# Fitting an antibody to a DUF317 protein

The surface this antibody Fv covers on its target, a DUF317 domain-containing protein, spans helices, neighbouring strands and loops, mixing hydrophobic side chains with polar and charged ones.

Target sequence: MTVAPPGPGFSTSVEALRLREWLLGPGQATLVMDQFSADEFHLVVDDRADVHVNSKDGSFYLGWFPSGRPGTDGEGWKIAVTGTAKVRGYQMSFDTETPADVVAAAVARVLETSRRV

Starting Fv: VH: QVQLVQSGAEVKKPGSSVKVSCKASGYTFTDSSISWVRQAPGQGLEYLGYIGIYYDRANYNEKFKGRVTITADKSTSTAYMELSSLRSEDTAVYYCARSLYTDDDDSPLDVWGQGTMVTVSS VL: DVVMTQSPLSLPVTLGQPASISCRSSQSLEAYVKLAEFNWFQQRPGQSPRRLIYKISNRDSGVPDRFSGSGSGTDFTLKISRVEAEDVGVYYCMQKILSVITFGQGTKLEIK

Predicted structure:
Amino acid sequence: MTVAPPGPGFSTSVEALRLREWLLGPGQATLVMDQFSADEFHLVVDDRADVHVNSKDGSFYLGWFPSGRPGTDGEGWKIAVTGTAKVRGYQMSFDTETPADVVAAAVARVLETSRRV
Amino acid sequence: QVQLVQSGAEVKKPGSSVKVSCKASGYTFTDSSISWVRQAPGQGLEYLGYIGIYYDRANYNEKFKGRVTITADKSTSTAYMELSSLRSEDTAVYYCARSLYTDDDDSPLDVWGQGTMVTVSS
Amino acid sequence: DVVMTQSPLSLPVTLGQPASISCRSSQSLEAYVKLAEFNWFQQRPGQSPRRLIYKISNRDSGVPDRFSGSGSGTDFTLKISRVEAEDVGVYYCMQKILSVITFGQGTKLEIK
Repeated sequence: MTVAPPGPGFSTSVEALRLREWLLGPGQATLVMDQFSADEFHLVVDDRADVHVNSKDGSFYLGWFPSGRPGTDGEGWKIAVTGTAKVRGYQMSFDTETPADVVAAAVARVLETSRRV
Repeated sequence: QVQLVQSGAEVKKPGSSVKVSCKASGYTFTDSSISWVRQAPGQGLEYLGYIGIYYDRANYNEKFKGRVTITADKSTSTAYMELSSLRSEDTAVYYCARSLYTDDDDSPLDVWGQGTMVTVSS
Repeated sequence: DVVMTQSPLSLPVTLGQPASISCRSSQSLEAYVKLAEFNWFQQRPGQSPRRLIYKISNRDSGVPDRFSGSGSGTDFTLKISRVEAEDVGVYYCMQKILSVITFGQGTKLEIK
């Protein structure tokens, strides 16, 4: 969808009513990290102060790279889910400017898909 | 006028359970976590665990794992802590306290409830 | 497990004199960067705890400027420049590292 830029003399009050207010800024990583209970997950902070979360069964990974993961173009977060013998796993990444609120929503949804026996 | 108001004092027998409530008002409950801290008579503060409200996820002090359950009801802005298999050493004042996620300068446990005395006696 | 060690545990002070409370953590906050917090709490007799200082050195709203916090790594200090009668109570340090919250044993401040 394209929003037409205002021309000379266009009313800013009407333009302001048509603009969306997006959540911006990286926010608070604790919103993500507080989702990982210590009885199911292992958290490690490495020498770069990057944070690595693994489920104890090895099936889930979250990385938080506040300064961007080395060797990437600004990867700030990575989520990975291990596959099975029959079904491939998956991964997703977010850049360093992605709001933690957005990452937290993704983490919450991934964790909800897990099966407990 | 942020407030956490806790349920009233309880007297319990060993082996039973207690459930303490913590009703929040004056702010957006889902922007926070609620922590539970206890204090035995004449003793210091001991952390039990917390619940992040928005995603409804609890995290517990390992010492209490298996005996403590922390939950929340978003519709009533109320958090709960339940401690089972009570012993006499669980006699304490139980506090709830909040932590906000909304500001880089926010930090844990800025507002506390009034405390709930739980007495466990045979 | 993180252990928070306060000293002294009992602190009798003459009115108007300075007081200093130390807290030592078994784990350095600097190893955890943005996931660690260090706070000080005051509990007056018969009251709930109240946060005094957050993030090592920031006073909460309504806290008098005679209170100050400092420190880094494993060693932290709460100072009261001139003790007043209303300062009687127990002072706790607290550290949050990742999802784990730990309190010190408390320091009971009394007026001599």

Each candidate edits the incumbent, the best design so far, and its edits carry forward only if it takes that place. Every structure, gain and loss here is a computational estimate, not a measurement. Numbering is sequential along each chain.

## 1. Light-chain lysine 96 to histidine

Light-chain Lys96 forms a salt bridge with target Asp34. Predicted binding goes down with this edit. The candidate cannot be placed reliably, but histidine, shorter and mostly neutral, probably cannot sustain the charge pair.

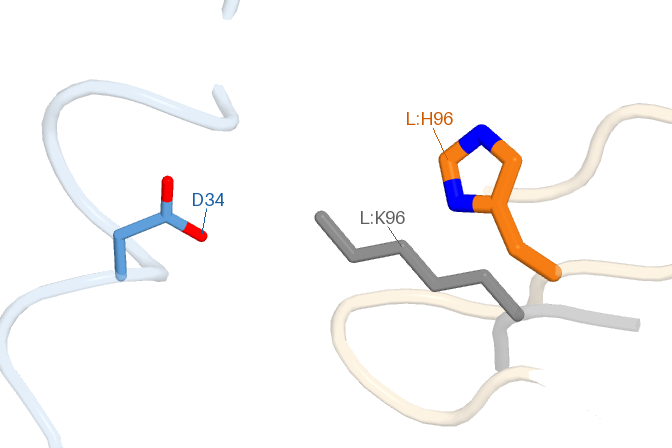
Light-chain lysine 96 (gray) to histidine (orange), with target Asp34 (blue). In every panel, a dashed line is a polar contact in that particular model; the text goes by what most predictions agree on, which may be fewer bonds.

## 2. Heavy-chain tyrosine 50 to arginine, arginine 57 to tyrosine and aspartate 104 to serine

The original residues hydrogen-bond to target Asp34, Gln35 and Gln28, respectively. With these edits, the binder is expected to hold the target less avidly. Its pose is uncertain, and no edit can be blamed individually.

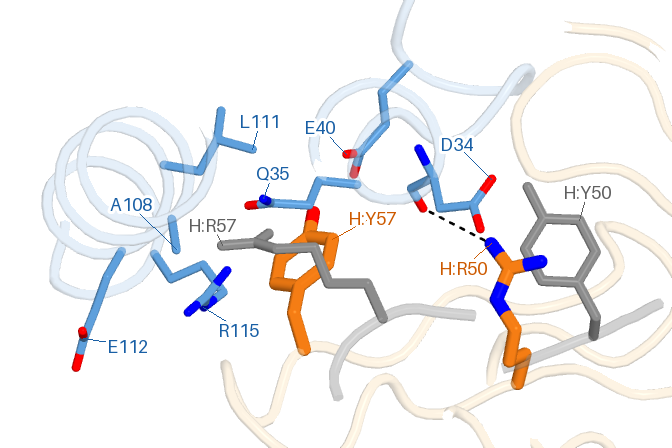
Heavy-chain arginine 57 to tyrosine and tyrosine 50 to arginine, with target Asp34, Gln35 and Leu111.

## 3. Heavy-chain arginine 57 to leucine and tyrosine 101 to histidine

Heavy-chain Arg57 hydrogen-bonds to target Gln35 and the Ala108 backbone, while heavy-chain Tyr101 rests on target Leu31 and bonds to Asp34. Swapped into the incumbent, the pair impairs modelled binding. No dependable structure emerges, though shorter side chains may miss these partners.

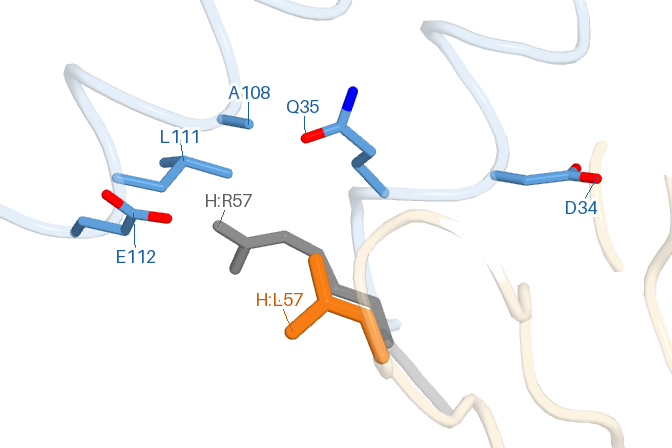
Heavy-chain arginine 57 to leucine, overlaid on the incumbent's pose, with target Gln35, Ala108 and Leu111.

## 4. Heavy-chain tyrosine 55 to leucine, alanine 58 to serine and tyrosine 101 to arginine

Heavy-chain Tyr55 lies over target Gln35, Ala104, Ala105 and Ala108. Heavy-chain Ala58 grazes target Ser37, and heavy-chain Tyr101 meets target Leu31 and Asp34. Computed binding falls. The new contacts are unclear, but losing the flat aromatic surfaces is a plausible cost.

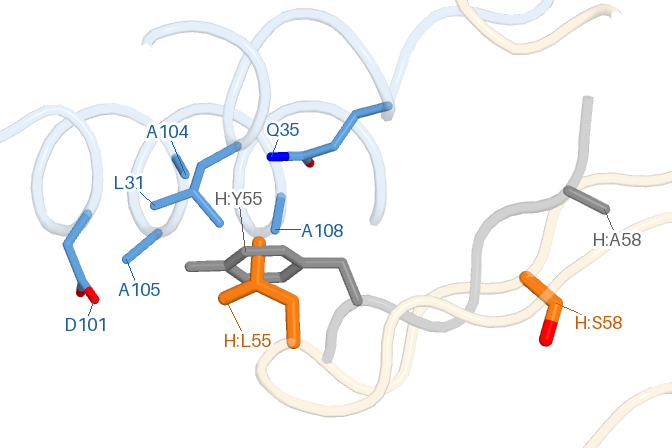
Heavy-chain tyrosine 55 to leucine and alanine 58 to serine, with target Gln35, Ala104, Ala105 and Ala108.

## 5. Heavy-chain tyrosine 101 to phenylalanine and aspartate 104 to serine, light-chain tyrosine 32 to arginine

The heavy-chain residues hydrogen-bond to target Asp34 and Gln28, and the light-chain tyrosine touches target Val45. With these edits, the predicted grip is weaker. Lost hydrogen bonds could contribute, although the geometry is too uncertain to tell.

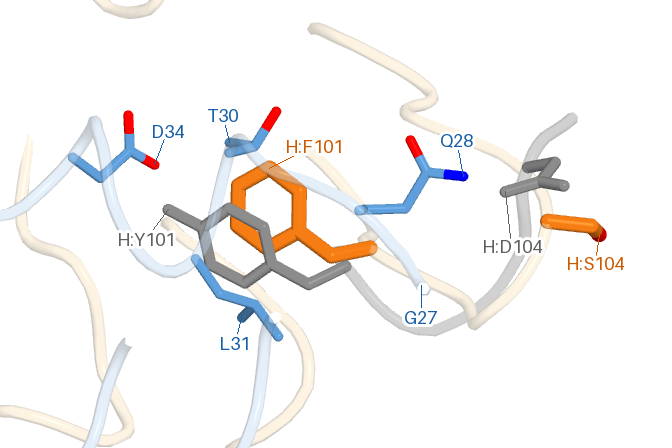
Heavy-chain tyrosine 101 to phenylalanine and aspartate 104 to serine, with target Gln28, Leu31 and Asp34.

## 6. Heavy-chain tyrosine 55 to isoleucine and asparagine 59 to histidine

Both original residues hydrogen-bond to the target's backbone, at Ala105 and Phe36 respectively. Placed in the incumbent, the replacements reduce predicted binding. There is no trustworthy pose, but backbone partners have little freedom to move and may tolerate reshaped side chains poorly.

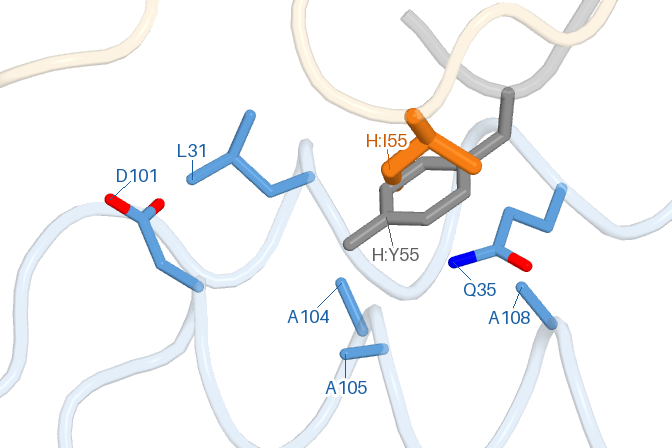
Heavy-chain tyrosine 55 to isoleucine, with target Ala104, Ala105 and Ala108.

## 7. Heavy-chain tyrosine 50 to isoleucine, tyrosine 55 to phenylalanine and tyrosine 101 to isoleucine

Heavy-chain Tyr50 and Tyr101 hydrogen-bond to target Asp34, and heavy-chain Tyr55 to the target's Ala105 backbone. Modelled binding goes down. The complex is unresolved, but every replacement lacks a hydroxyl, suggesting that hydrophobic bulk alone is insufficient.

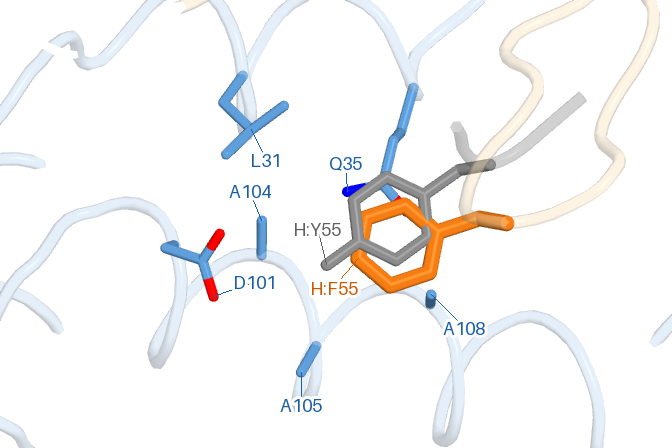
Heavy-chain tyrosine 55 to phenylalanine, with target Gln35, Ala105 and Ala108.

## 8. Heavy-chain aspartate 106 to tyrosine

Heavy-chain Asp106 has no consistent partner on the target. With tyrosine, the binder is predicted to bind more avidly, and this candidate becomes the incumbent. The ring settles against target Thr30, and heavy-chain Asn59 gains a hydrogen bond to the target's Ser37 backbone. The larger side chain probably covers surface that aspartate cannot reach.

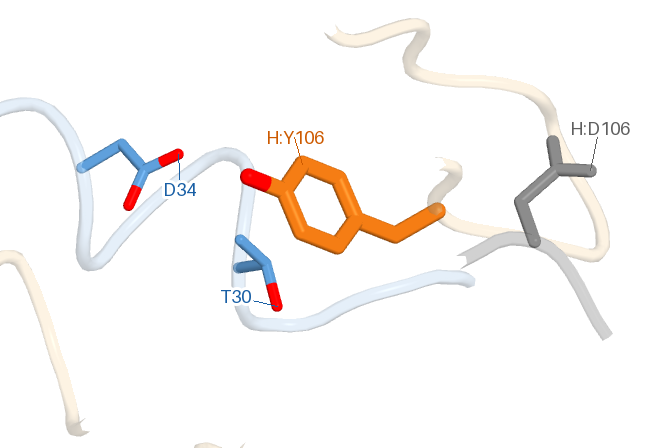
Heavy-chain aspartate 106 to tyrosine, with target Thr30 and Asp34.

## 9. Heavy-chain arginine 57 to glutamine

Heavy-chain Arg57 runs along target Gln35 and Leu111 and hydrogen-bonds to the Ala108 backbone. Swapped into the incumbent, glutamine severely impairs predicted binding. Its contacts cannot be assigned, but this isolated edit suggests that arginine's reach or charged tip matters.

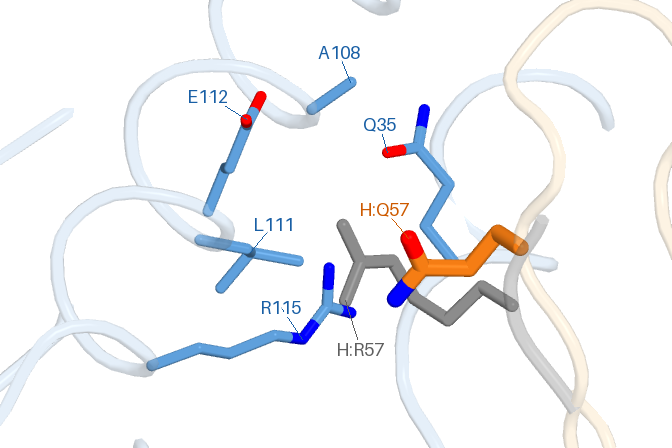
Heavy-chain arginine 57 to glutamine, with target Gln35, Ala108 and Leu111.

## 10. Heavy-chain arginine 57 to tyrosine and tyrosine 101 to arginine, light-chain leucine 35 to tyrosine

Heavy-chain Arg57 sits as before, and heavy-chain Tyr101 covers target Thr30, Leu31 and Asp34. Light-chain Leu35 nestles among target Ala29, Met33, Val51 and Trp64. Computed binding drops sharply. No reliable arrangement is available, though candidate 9 suggests that losing the arginine could explain much of the fall.

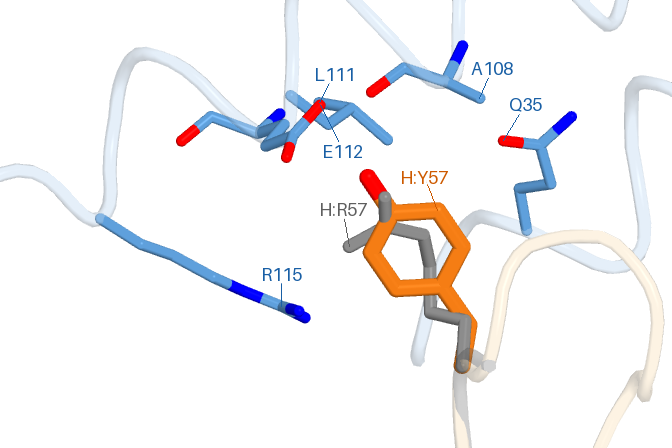
Heavy-chain arginine 57 to tyrosine, overlaid on the incumbent's pose, with target Gln35, Leu111 and Arg115.

## 11. Heavy-chain tyrosine 50 to histidine and arginine 57 to methionine, light-chain lysine 34 to tryptophan

The original residues lean on target Asp34, Leu111 and Trp64, respectively. With these edits, the binder is expected to bind far less avidly. Its placement is doubtful and the causes are entangled, but methionine cannot reproduce arginine's polar tip.

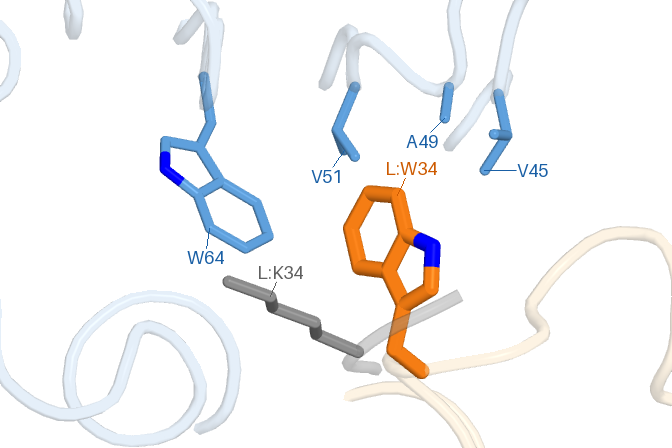
Light-chain lysine 34 to tryptophan, with target Val45, Val51 and Trp64.

## 12. Heavy-chain aspartate 103 to arginine

Heavy-chain Asp103 only skims target Leu23, Gly27 and Gln28. Swapped in, arginine boosts predicted binding, giving a new incumbent. It lies against target Leu23, hydrogen-bonds to the Leu24 and Gly25 backbones and forms a salt bridge with target Asp101. Its length and hydrogen-bond donors apparently suit this loop, outweighing the loss of the heavy-chain Asn59 bond to target Ser37.

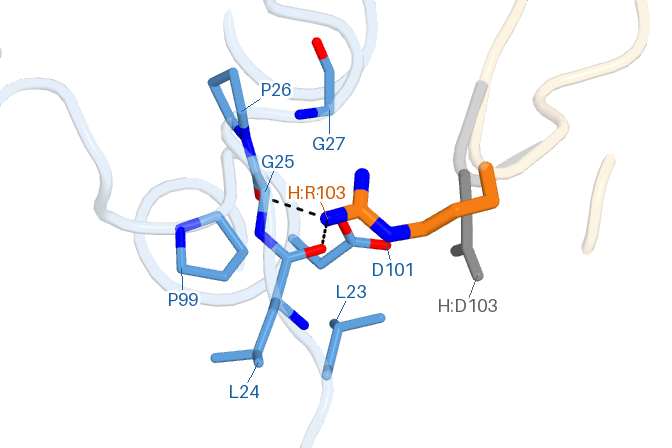
Heavy-chain aspartate 103 to arginine, with target Leu23, Leu24, Gly25 and Asp101.

## 13. Heavy-chain glycine 52 to leucine, light-chain valine 33 to glutamate

The glycine makes no lasting contact, and the valine just brushes target Ala49. Modelled binding goes up, and both edits carry forward.

Heavy-chain Leu52 fits against target Leu31, Asp34 and Gln35, while light-chain Glu33 finds no regular partner. Heavy-chain Tyr55 now reaches target Leu31 and the heavy-chain Asp105 backbone bonds to target Gln28, though heavy-chain Arg103 loses its salt bridge. Filling a gap is a likely benefit, but neither edit is tested alone.

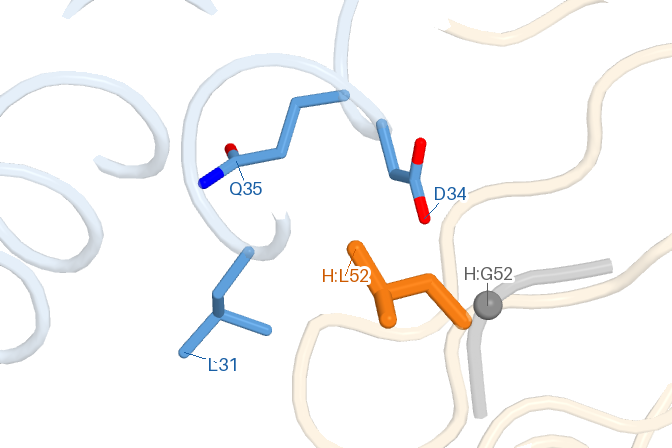
Heavy-chain glycine 52 to leucine, with target Leu31, Asp34 and Gln35.

## 14. Heavy-chain tyrosine 101 to tryptophan

Heavy-chain Tyr101 covers target Thr30, Leu31 and Asp34, hydrogen-bonding to the last. With tryptophan, the predicted hold is much weaker. The new ring touches target Gln28 and Leu31 and bonds to Thr30, leaving Asp34. Heavy-chain Leu52 loses target Leu31, and backbone bonding to target Gln28 shifts from heavy-chain Thr102 and Asp105 to heavy-chain Asp104. Both extra bulk and the lost bond to target Asp34 may contribute.

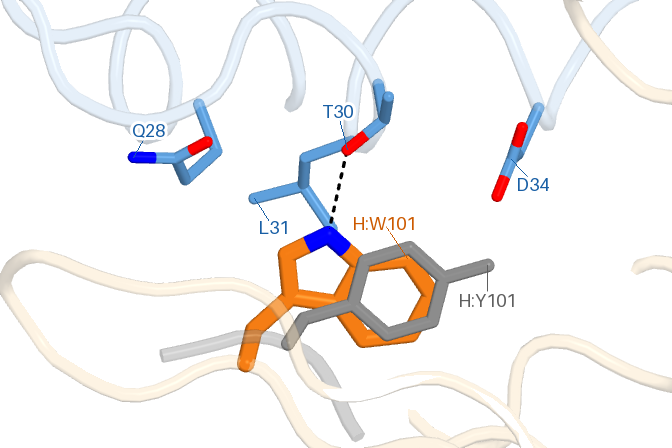
Heavy-chain tyrosine 101 to tryptophan, with target Gln28, Thr30, Leu31 and Asp34.

## 15. Heavy-chain leucine 52 to isoleucine, light-chain alanine 31 to leucine and leucine 98 to phenylalanine

Heavy-chain Leu52 contacts target Leu31, Asp34 and Gln35. Light-chain Ala31 grazes target Val45, and light-chain Leu98 rests on target Leu43. Introduced together, the edits improve computed binding and join the incumbent.

Light-chain Phe98 spreads across target Phe36, Ala38, Phe41 and Leu43. Heavy-chain Ile52 keeps target Asp34 and Gln35, while light-chain Leu31 remains peripheral. Light-chain Tyr32 and Leu35 gain target Leu43, the leucine giving up target Trp64, and light-chain Ser99 bonds to the target's Ala38 backbone. Fuller coverage of this hydrophobic patch plausibly helps, although the edits' effects cannot be separated.

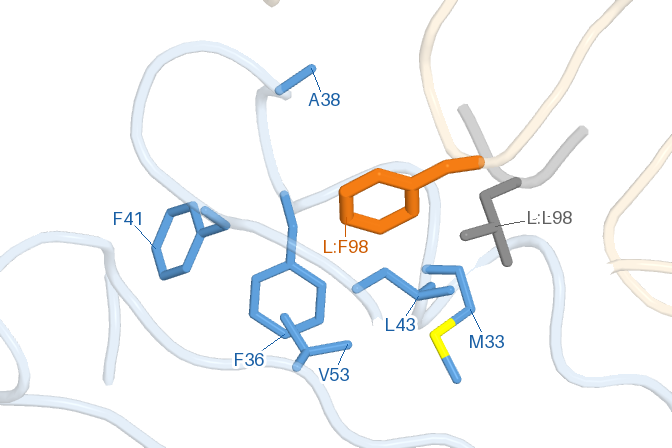
Light-chain leucine 98 to phenylalanine, with target Phe36, Ala38, Phe41 and Leu43.

## 16. Heavy-chain tyrosine 101 to phenylalanine

Heavy-chain Tyr101 still lies on target Thr30 and Leu31 and hydrogen-bonds to Asp34. Predicted binding goes down. Phenylalanine keeps the first two partners but loses target Asp34, and the backbone bonds to target Gln28 shift as in candidate 14. Since the edit removes only the hydroxyl, that group probably helps anchor the loop.

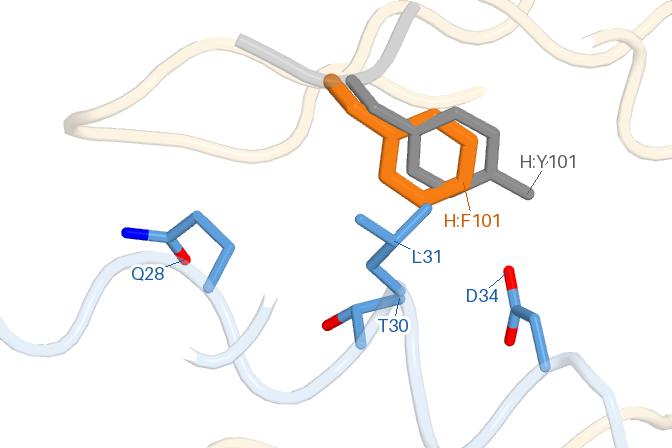
Heavy-chain tyrosine 101 to phenylalanine, with target Gln28, Thr30, Leu31 and Asp34.

## The resulting design

Candidate 15 ranks best overall, with predicted binding far better than the start's and a confidently modelled interface. It differs from the start in heavy-chain Ile52, Arg103 and Tyr106 and light-chain Leu31, Glu33 and Phe98.

Final Fv: VH: QVQLVQSGAEVKKPGSSVKVSCKASGYTFTDSSISWVRQAPGQGLEYLGYIIIYYDRANYNEKFKGRVTITADKSTSTAYMELSSLRSEDTAVYYCARSLYTRDDYSPLDVWGQGTMVTVSS VL: DVVMTQSPLSLPVTLGQPASISCRSSQSLELYEKLAEFNWFQQRPGQSPRRLIYKISNRDSGVPDRFSGSGSGTDFTLKISRVEAEDVGVYYCMQKIFSVITFGQGTKLEIK

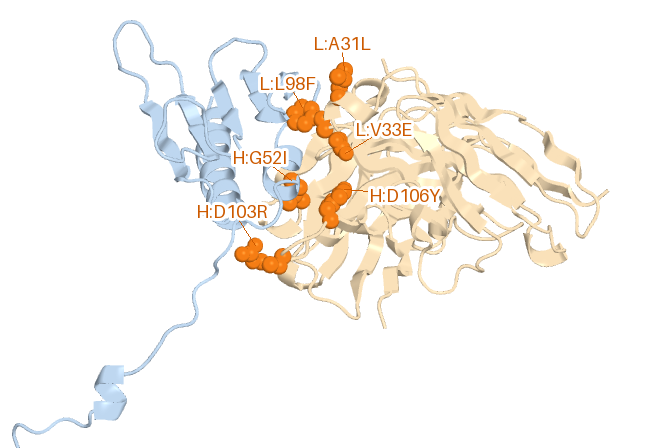
The whole final complex, with the target pale blue, the binder pale orange and side chains that differ from the start as orange spheres.

## What this target wants from a binder

The predictions favor surrounding target Asp34 with complementary partners: a positive charge from light-chain Lys96 and a hydroxyl-bearing ring from heavy-chain Tyr101. Along the same helix, they favor an aromatic heavy-chain Tyr106 against target Thr30. They also favor long arginines at heavy-chain 57, over target Gln35 and Leu111 despite the nearby target Arg115, and at heavy-chain 103, reaching the target's Leu24 and Gly25 backbones.

Support elsewhere comes from grouped edits and is less certain. It points to tyrosines at heavy-chain 50 and 55, a branched hydrophobic residue at heavy-chain 52, and light-chain Leu35 and Phe98 on the nonpolar patch around target Leu43.

The predictions argue against histidine at light-chain 96, against replacing heavy-chain Arg57, and against either enlarging heavy-chain Tyr101 or removing its hydroxyl.